Minibinder variants against a bacterial polyketide cyclase/dehydrase

The target is a bacterial polyketide cyclase/dehydrase, with the sequence: MATIYRDIEIDCSLDKAWDQLRDFGNAARLFAGVLVDCQEASGERTVTFNNGYVVQEQLVSLDEEKCRLAYTVVNGDFAHHSASMQMLPSAGGVKFVWISDFLPHEATQRVEPLVEAGCQAIKRFLESL

The starting minibinder is: QTEAEILREIAEEVAEPRVARLRERRQSGRPPTEADRQQDAQAVARIRREQQARQQALREQQAQQ

Computed backbone of the complex, before any changes:
């Protein structure tokens, strides 16, 4: 079982950062440079990566008090997938935390660089507001 | 065939025409028409079917090792 954990400090107020993250359909803006498209309806989003690969994700939980969302990949790329993104208060801004748990272990090579690139992309987007 | 190779093949063979259309539409600034949305939905459905078929073949190959 593989888990990827990343966090990154972002110079953005908690309210602004959460307002952007809580919109499940906003992924192509948040993760510009990694994603080229995001189509959301009724808690399900279809995202397209720069290389044209398509992933379908179901929102599992949206927690306004904890500024946390959880989602799962549902298009068959994983035997198991669970992920969350959370905004935590931090000195000078927020800490963005992204956790992804999945099987098979071999998917780590594909997922880890995407999570790292995604952290840099959301930081760039939020700091540009 | 590795997962990375599968992903590369899908990108090169199935998805590139759609990505080109998405980039052109963004550059043009024009909102999508209903025909555009229908074409895109069909492309996404085809890409998803191809991706799933290739991933299933990989899982079956690995299960036999």
């Amino acid at each position: 079982m593989a888990t990827i954990y990343r966090d990154i400090e972002i110079d953005c107020s908690l309210d602004k950062a959460w307002d952007q993250l809580r919109d499940f359909g906003n992924a192509a803006r948040l993760f510009a440079g990694v994603l080229v498209d995001c189509q959301e309806a009724s808690g399900e989003r279809t995202v397209t990566f720069n290389n044209g690969y398509v992933v379908q994700e179901q929102l599992v939980s949206l927690d306004e008090e904890k500024c946390r969302l959880a989602y799962t990949v549902v298009n068959g790329d994983f035997a198991h997938h669970s992920a969350s993104m959370q905004m935590l208060p931090s000195a000078g801004g927020v800490k963005f935390v992204w956790i992804s748990d999945f099987l098979p272990h071999e998917a780590t090579q594909r997922v880890e660089p995407l999570v790292e690139a995604g952290c840099q992309a959301i930081k760039r987007f939020l700091e540009s507001l | 065939q590795t997962e990375a190779e599968i992903l590369r093949e899908i990108a090169e063979e199935v998805a590139e025409p759609r990505v080109a259309r998405l980039r052109e539409r963004r550059q043009s600034g024009r909102p999508p028409t209903e025909a555009d949305r229908q074409q895109d939905a069909q492309a996404v459905a085809r890409i998803r079917r191809e991706q799933q078929a290739r991933q299933q073949a990989l899982r079956e190959q690995q299960a036999q090792q």

All structures and outcomes below come from computational prediction rather than measurement, so real binding may differ.

The first variant changes Gln55 to Leu in the binder's second helix, and predicted affinity increases. The glutamine only grazes the target's Tyr53 and Asp77, whereas leucine rests against Tyr53. A nonpolar side chain probably makes a better neighbour for the aromatic ring. This variant becomes the current lead.

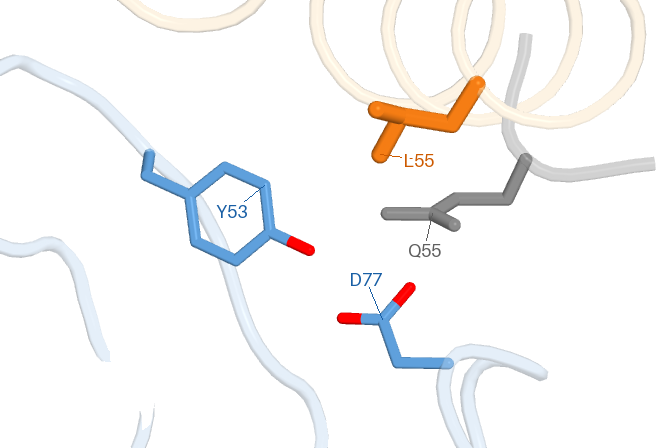
Gln55 to Leu, with the old side chain in gray, the new one in orange, and the target's Tyr53 and Asp77 in blue. Only one of the repeated predictions is pictured each time, with dashes for its possible hydrogen bonds; some don't hold up in repeat predictions, and the text doesn't count them.

Ala11 to Arg, in the first helix, is predicted to weaken binding. Both residues lie against the target's Asn51, so arginine adds length and charge without finding a new partner. The contacts show no more specific cause, and the substitution is dropped.

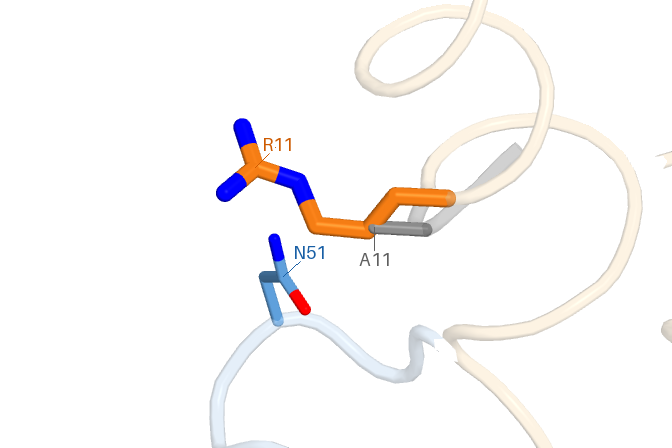
Ala11 to Arg beside the target's Asn51.

With Leu22 to Gly, predicted affinity is far lower than for the current lead. Leucine reaches from the first helix to the target's Asp37, while the glycine variant cannot be placed reliably on the target. Glycine removes the side chain and tends to destabilise helices, and either effect could contribute. Leu22 stays.

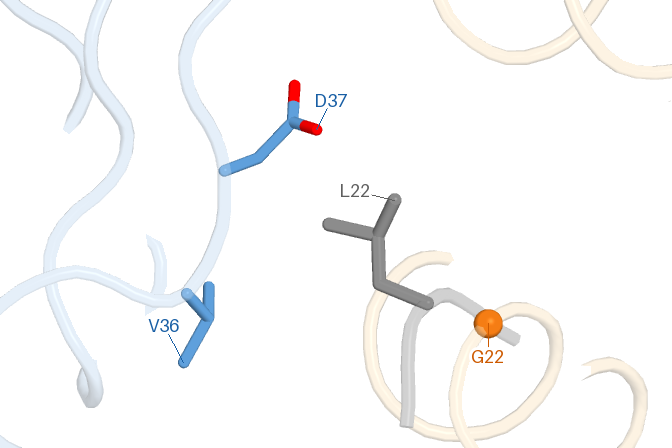
Leu22 to Gly, overlaid on the earlier design's pose, with the target's Val36 and Asp37.

The modelled interaction gets weaker with Arg18 to Tyr, also in the first helix. Arginine forms a salt bridge with the target's Asp37 and a hydrogen bond to its Thr48, both on strands. Tyrosine still touches Thr48 but makes neither bond. Contacts elsewhere rearrange, with the binder's Leu22 meeting the target's Val36 and the binder's Asp40 losing its hydrogen bond to the target's Gln39. The missing charge pair is a likely cost, and Arg18 is retained.

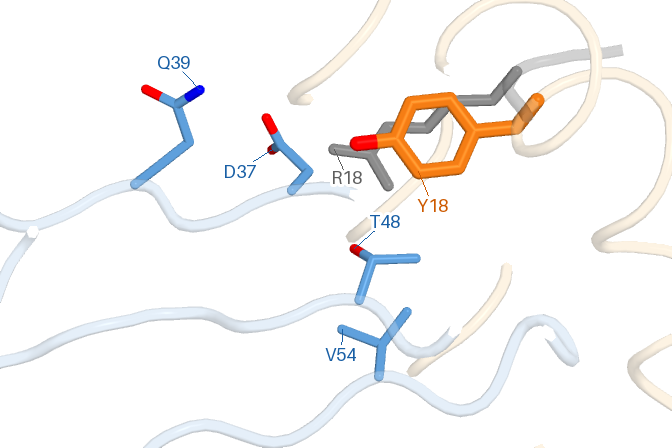
Arg18 to Tyr among the target's Asp37, Gln39, Thr48 and Val54.

Changing Ala15 to Tyr leaves predicted affinity about the same. The alanine, on the first helix, sits against the target's Gly52. With tyrosine the binder adopts a different pose, in which the ring meets the target's Arg68. This suggests that a large residue does not fit the original arrangement, and since the alternative offers no clear gain, the current lead stands.

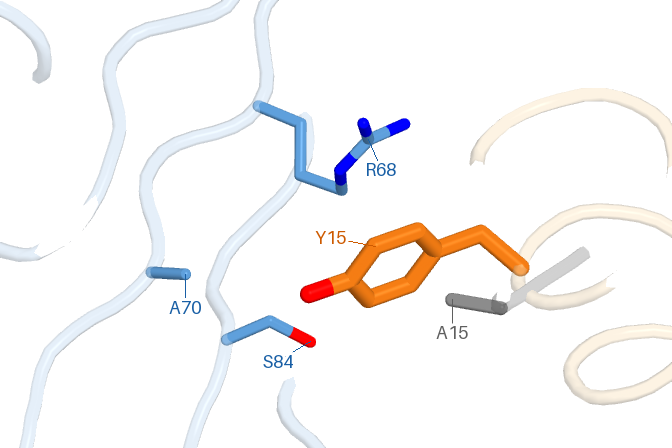
Ala15 to Tyr, with the old binder overlaid on the new pose, near the target's Arg68, Ala70 and Ser84.

A variant carrying Glu3 to Gln, at the start of the first helix, is predicted to bind worse. Glutamate makes a salt bridge with Arg110 on a target helix. Glutamine has nearly the same shape and still touches and hydrogen bonds to Arg110, which points to the negative charge as the useful feature. Glu3 is kept.

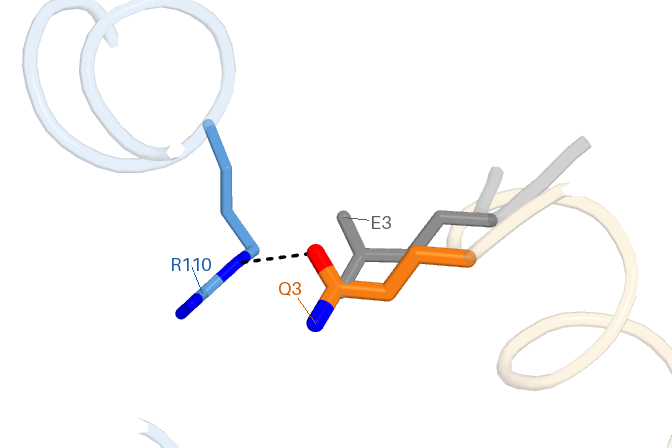
Glu3 to Gln next to the target's Arg110.

Predicted affinity decreases sharply with Ile47 to Phe in the second helix. Isoleucine makes a hydrophobic contact with Val54 on a target strand, and the phenylalanine variant has no dependable modelled pose. The ring may be too bulky for this spot, and the variant is set aside.

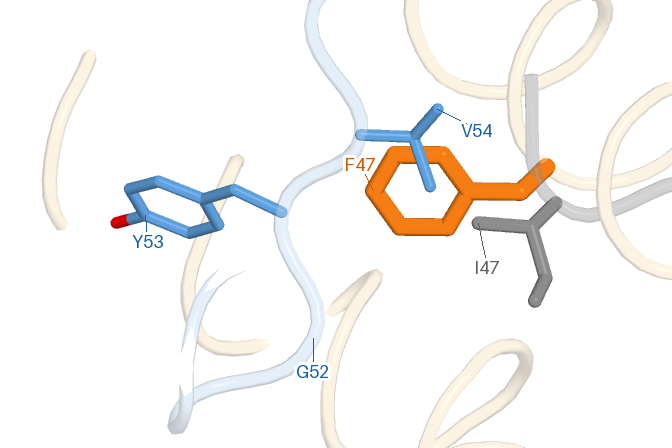
Ile47 to Phe with the target's Gly52, Tyr53 and Val54.

Ile47 to Leu, at the same position, is predicted to weaken binding relative to the current lead. Leucine preserves the contact with the target's Val54, but the binder's neighbouring Arg48 no longer lies against that valine. Leucine and isoleucine are the same size, so the position of the branch seems to matter for the local fit. Ile47 remains.

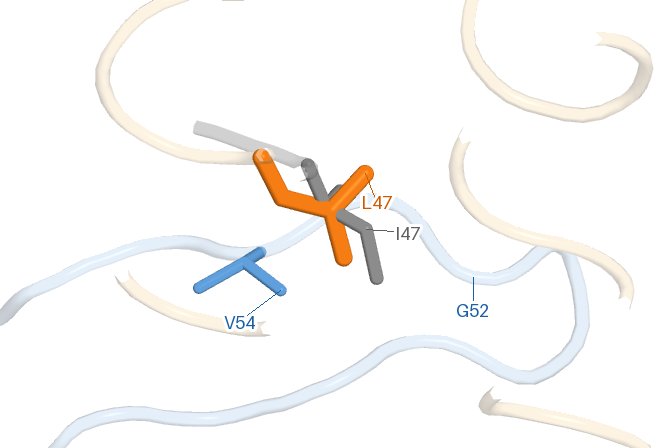
Ile47 to Leu near the target's Gly52 and Val54.

With Ala11 to Gln, the modelled interaction gets stronger. Glutamine rests against the target's Asn51, as alanine and arginine do. A neutral amide may suit this polar loop residue, but no new hydrogen bond appears and the contacts alone do not explain the gain. The current lead now carries Gln11 and Leu55.

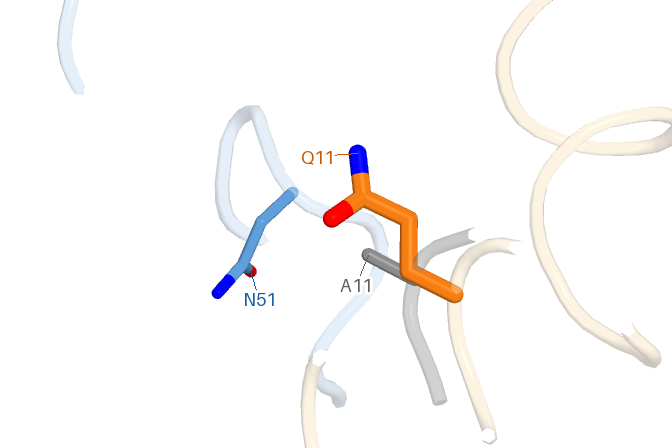
Ala11 to Gln beside the target's Asn51.

Asp40 to Lys, in the second helix, is predicted to bind far worse. Aspartate hydrogen bonds to the target's Gln39 while sitting close to the target's Asp37, a like charge. Reversing the charge might seem helpful, yet the prediction finds no convincing placement for this variant. Lysine may forfeit the Gln39 bond or repel the binder's own Arg18, which already pairs with Asp37. The current lead keeps Asp40.

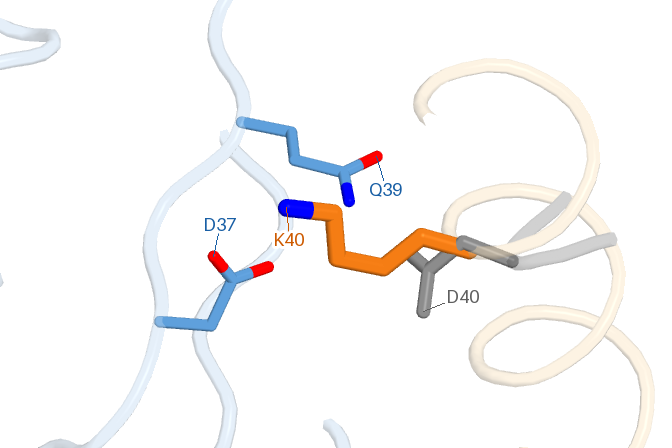
Asp40 to Lys, overlaid on the earlier design's pose, with the target's Asp37 and Gln39.

Predicted affinity is higher with Ala4 to Leu, early in the first helix. Alanine has no consistent partner, whereas leucine reaches Gln109 on a target helix. Farther along, the binder's Arg23 gains a hydrogen bond to the target's Asn50. The longer side chain plausibly fills a gap and helps seat the whole helix. Leu4 joins Gln11 and Leu55 in the current lead.

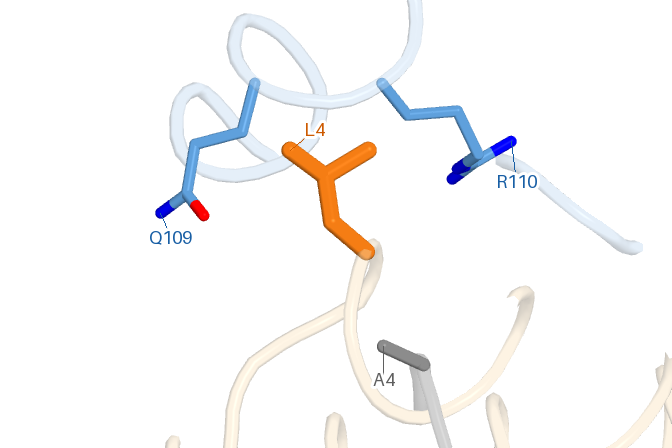
Ala4 to Leu near the target's Gln109 and Arg110.

Glu3 to Leu makes the modelled interaction much weaker. In the current lead, glutamate lies against the target's Ala107 and Arg110 and pairs with the arginine's charge. Leucine only brushes these two and the target's Glu106, and the binder's Arg26 and Arg59 also lose contacts. Together with the glutamine variant, this suggests that a hydrogen bond partly replaces the salt bridge and a nonpolar group does not. Glu3 stays.

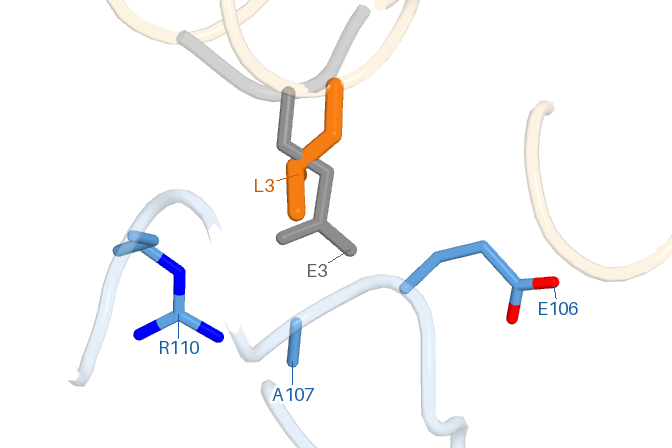
Glu3 to Leu with the target's Glu106, Ala107 and Arg110.

Predicted affinity decreases with Gln11 to Asn. Asparagine has the same amide on a side chain one carbon shorter, and it still touches the target's Asn51. The binder's Arg23 loses its hydrogen bond to the target's Asn50, while the binder's Gln52 gains one to the target's backbone at Asn75. Glutamine's reach may seat the helix better, although the local contact does not distinguish the two. Gln11 is retained.

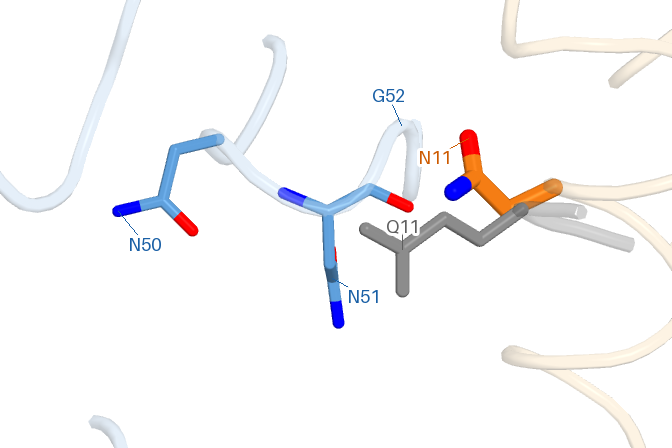
Gln11 to Asn alongside the target's Asn50, Asn51 and Gly52.

Thr2 to His, in the loop before the first helix, is predicted to weaken binding greatly. Threonine has only a glancing contact with the target's Gln109, and histidine has no lasting partner. The binder's Gln1 gains a backbone hydrogen bond to Gln109, and its Arg48 trades a hydrogen bond to the target's Gln56 for one to the Val54 backbone. These changes hardly explain so large a loss. Threonine often caps the start of a helix, so its role may be structural, and it is kept.

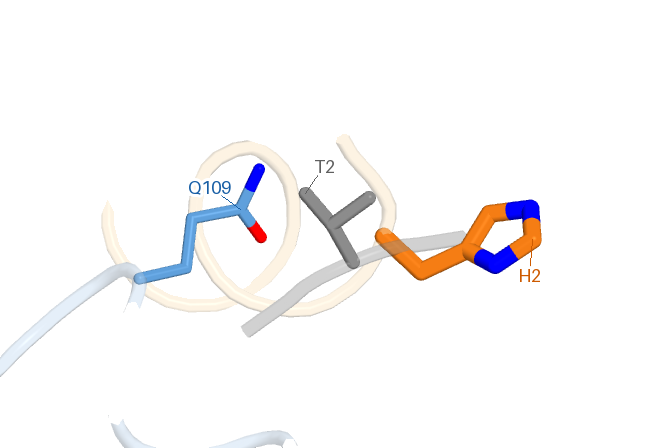
Thr2 to His near the target's Gln109.

With Arg18 to Leu, predicted affinity is much lower. The salt bridge to the target's Asp37 and the hydrogen bond to its Thr48 both vanish, and leucine, unlike tyrosine, does not stay in touch with the target. The pose shifts, and the binder's Glu3, Leu4 and Arg23 lose contacts too, suggesting that Arg18 anchors the first helix. The current lead is unchanged.

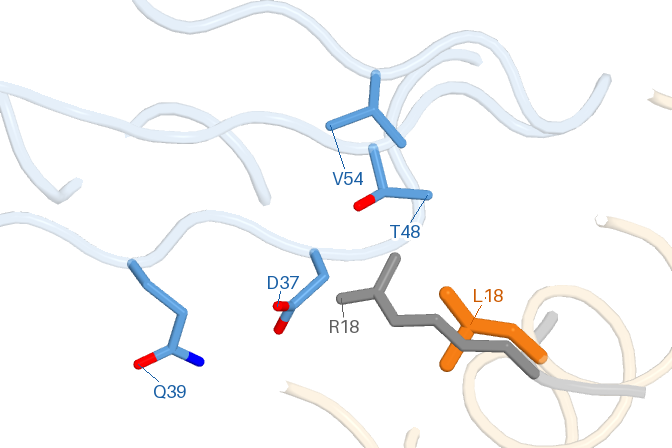
Arg18 to Leu among the target's Asp37, Gln39, Thr48 and Val54.

A variant with Arg59 to Leu, late in the second helix, is predicted to bind far worse. Although arginine sits near the like charge of the target's Arg110, it hydrogen bonds to the target's backbone at Asp77 and leans on its Pro104. Leucine holds neither contact. Despite gains elsewhere, the binder also loses the salt bridge from Glu3 and the contact made by Leu4. Arginine's reach and polar tip probably secure this end of the interface, and the substitution is not carried forward.

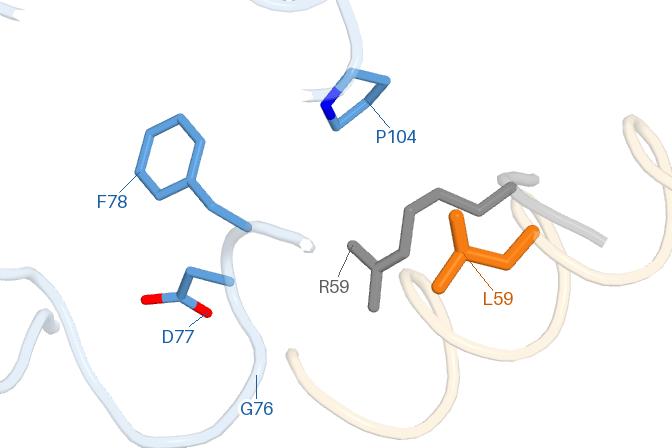
Arg59 to Leu with the target's Gly76, Asp77, Phe78 and Pro104.

The best design overall combines Ala4 to Leu, Ala11 to Gln and Gln55 to Leu. Its predicted affinity is far higher than that of the starting design, and its interface is modelled with confidence. Its sequence is: QTELEILREIQEEVAEPRVARLRERRQSGRPPTEADRQQDAQAVARIRREQQARLQALREQQAQQ

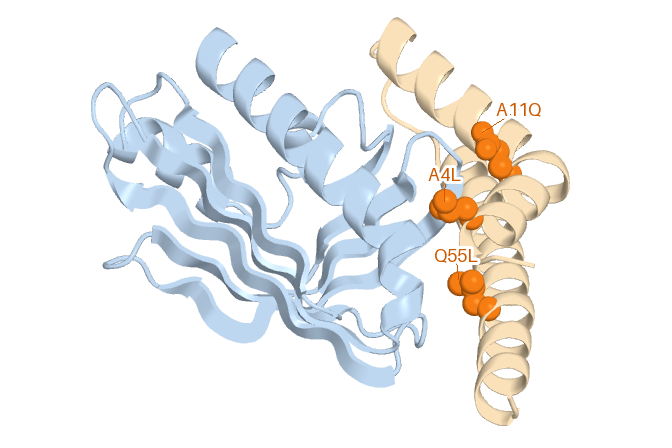
The whole final complex, with the target in pale blue, the binder in pale orange, and the substituted side chains Leu4, Gln11 and Leu55 as orange spheres.

Against this target, the predictions favor a binder with well placed charged anchors. These are an acidic Glu3 for the target's Arg110, a basic Arg18 for its Asp37 and Thr48, and Arg59 for its Asp77 backbone and Pro104. The binder's Asp40, facing the target's Gln39, is preferred to lysine. Around these, the models favor aliphatic side chains: Leu4 against the target's Gln109, Leu22 against its Asp37, Ile47 against its Val54, and Leu55, which first meets the target's Tyr53 and in the final model rests on its Asp77. Glutamine does best of the residues tried at binder position 11, Ala15 suits the close approach to the target's Gly52, and Thr2 is worth keeping despite its minimal contact.

The predictions argue against neutralising the anchors, placing glycine at binder position 22, or changing the bulk or branching at position 47. They also caution against replacing a residue merely because it sits near a like charge, since the substitutions tried at the binder's Asp40 and Arg59 both lower predicted affinity sharply.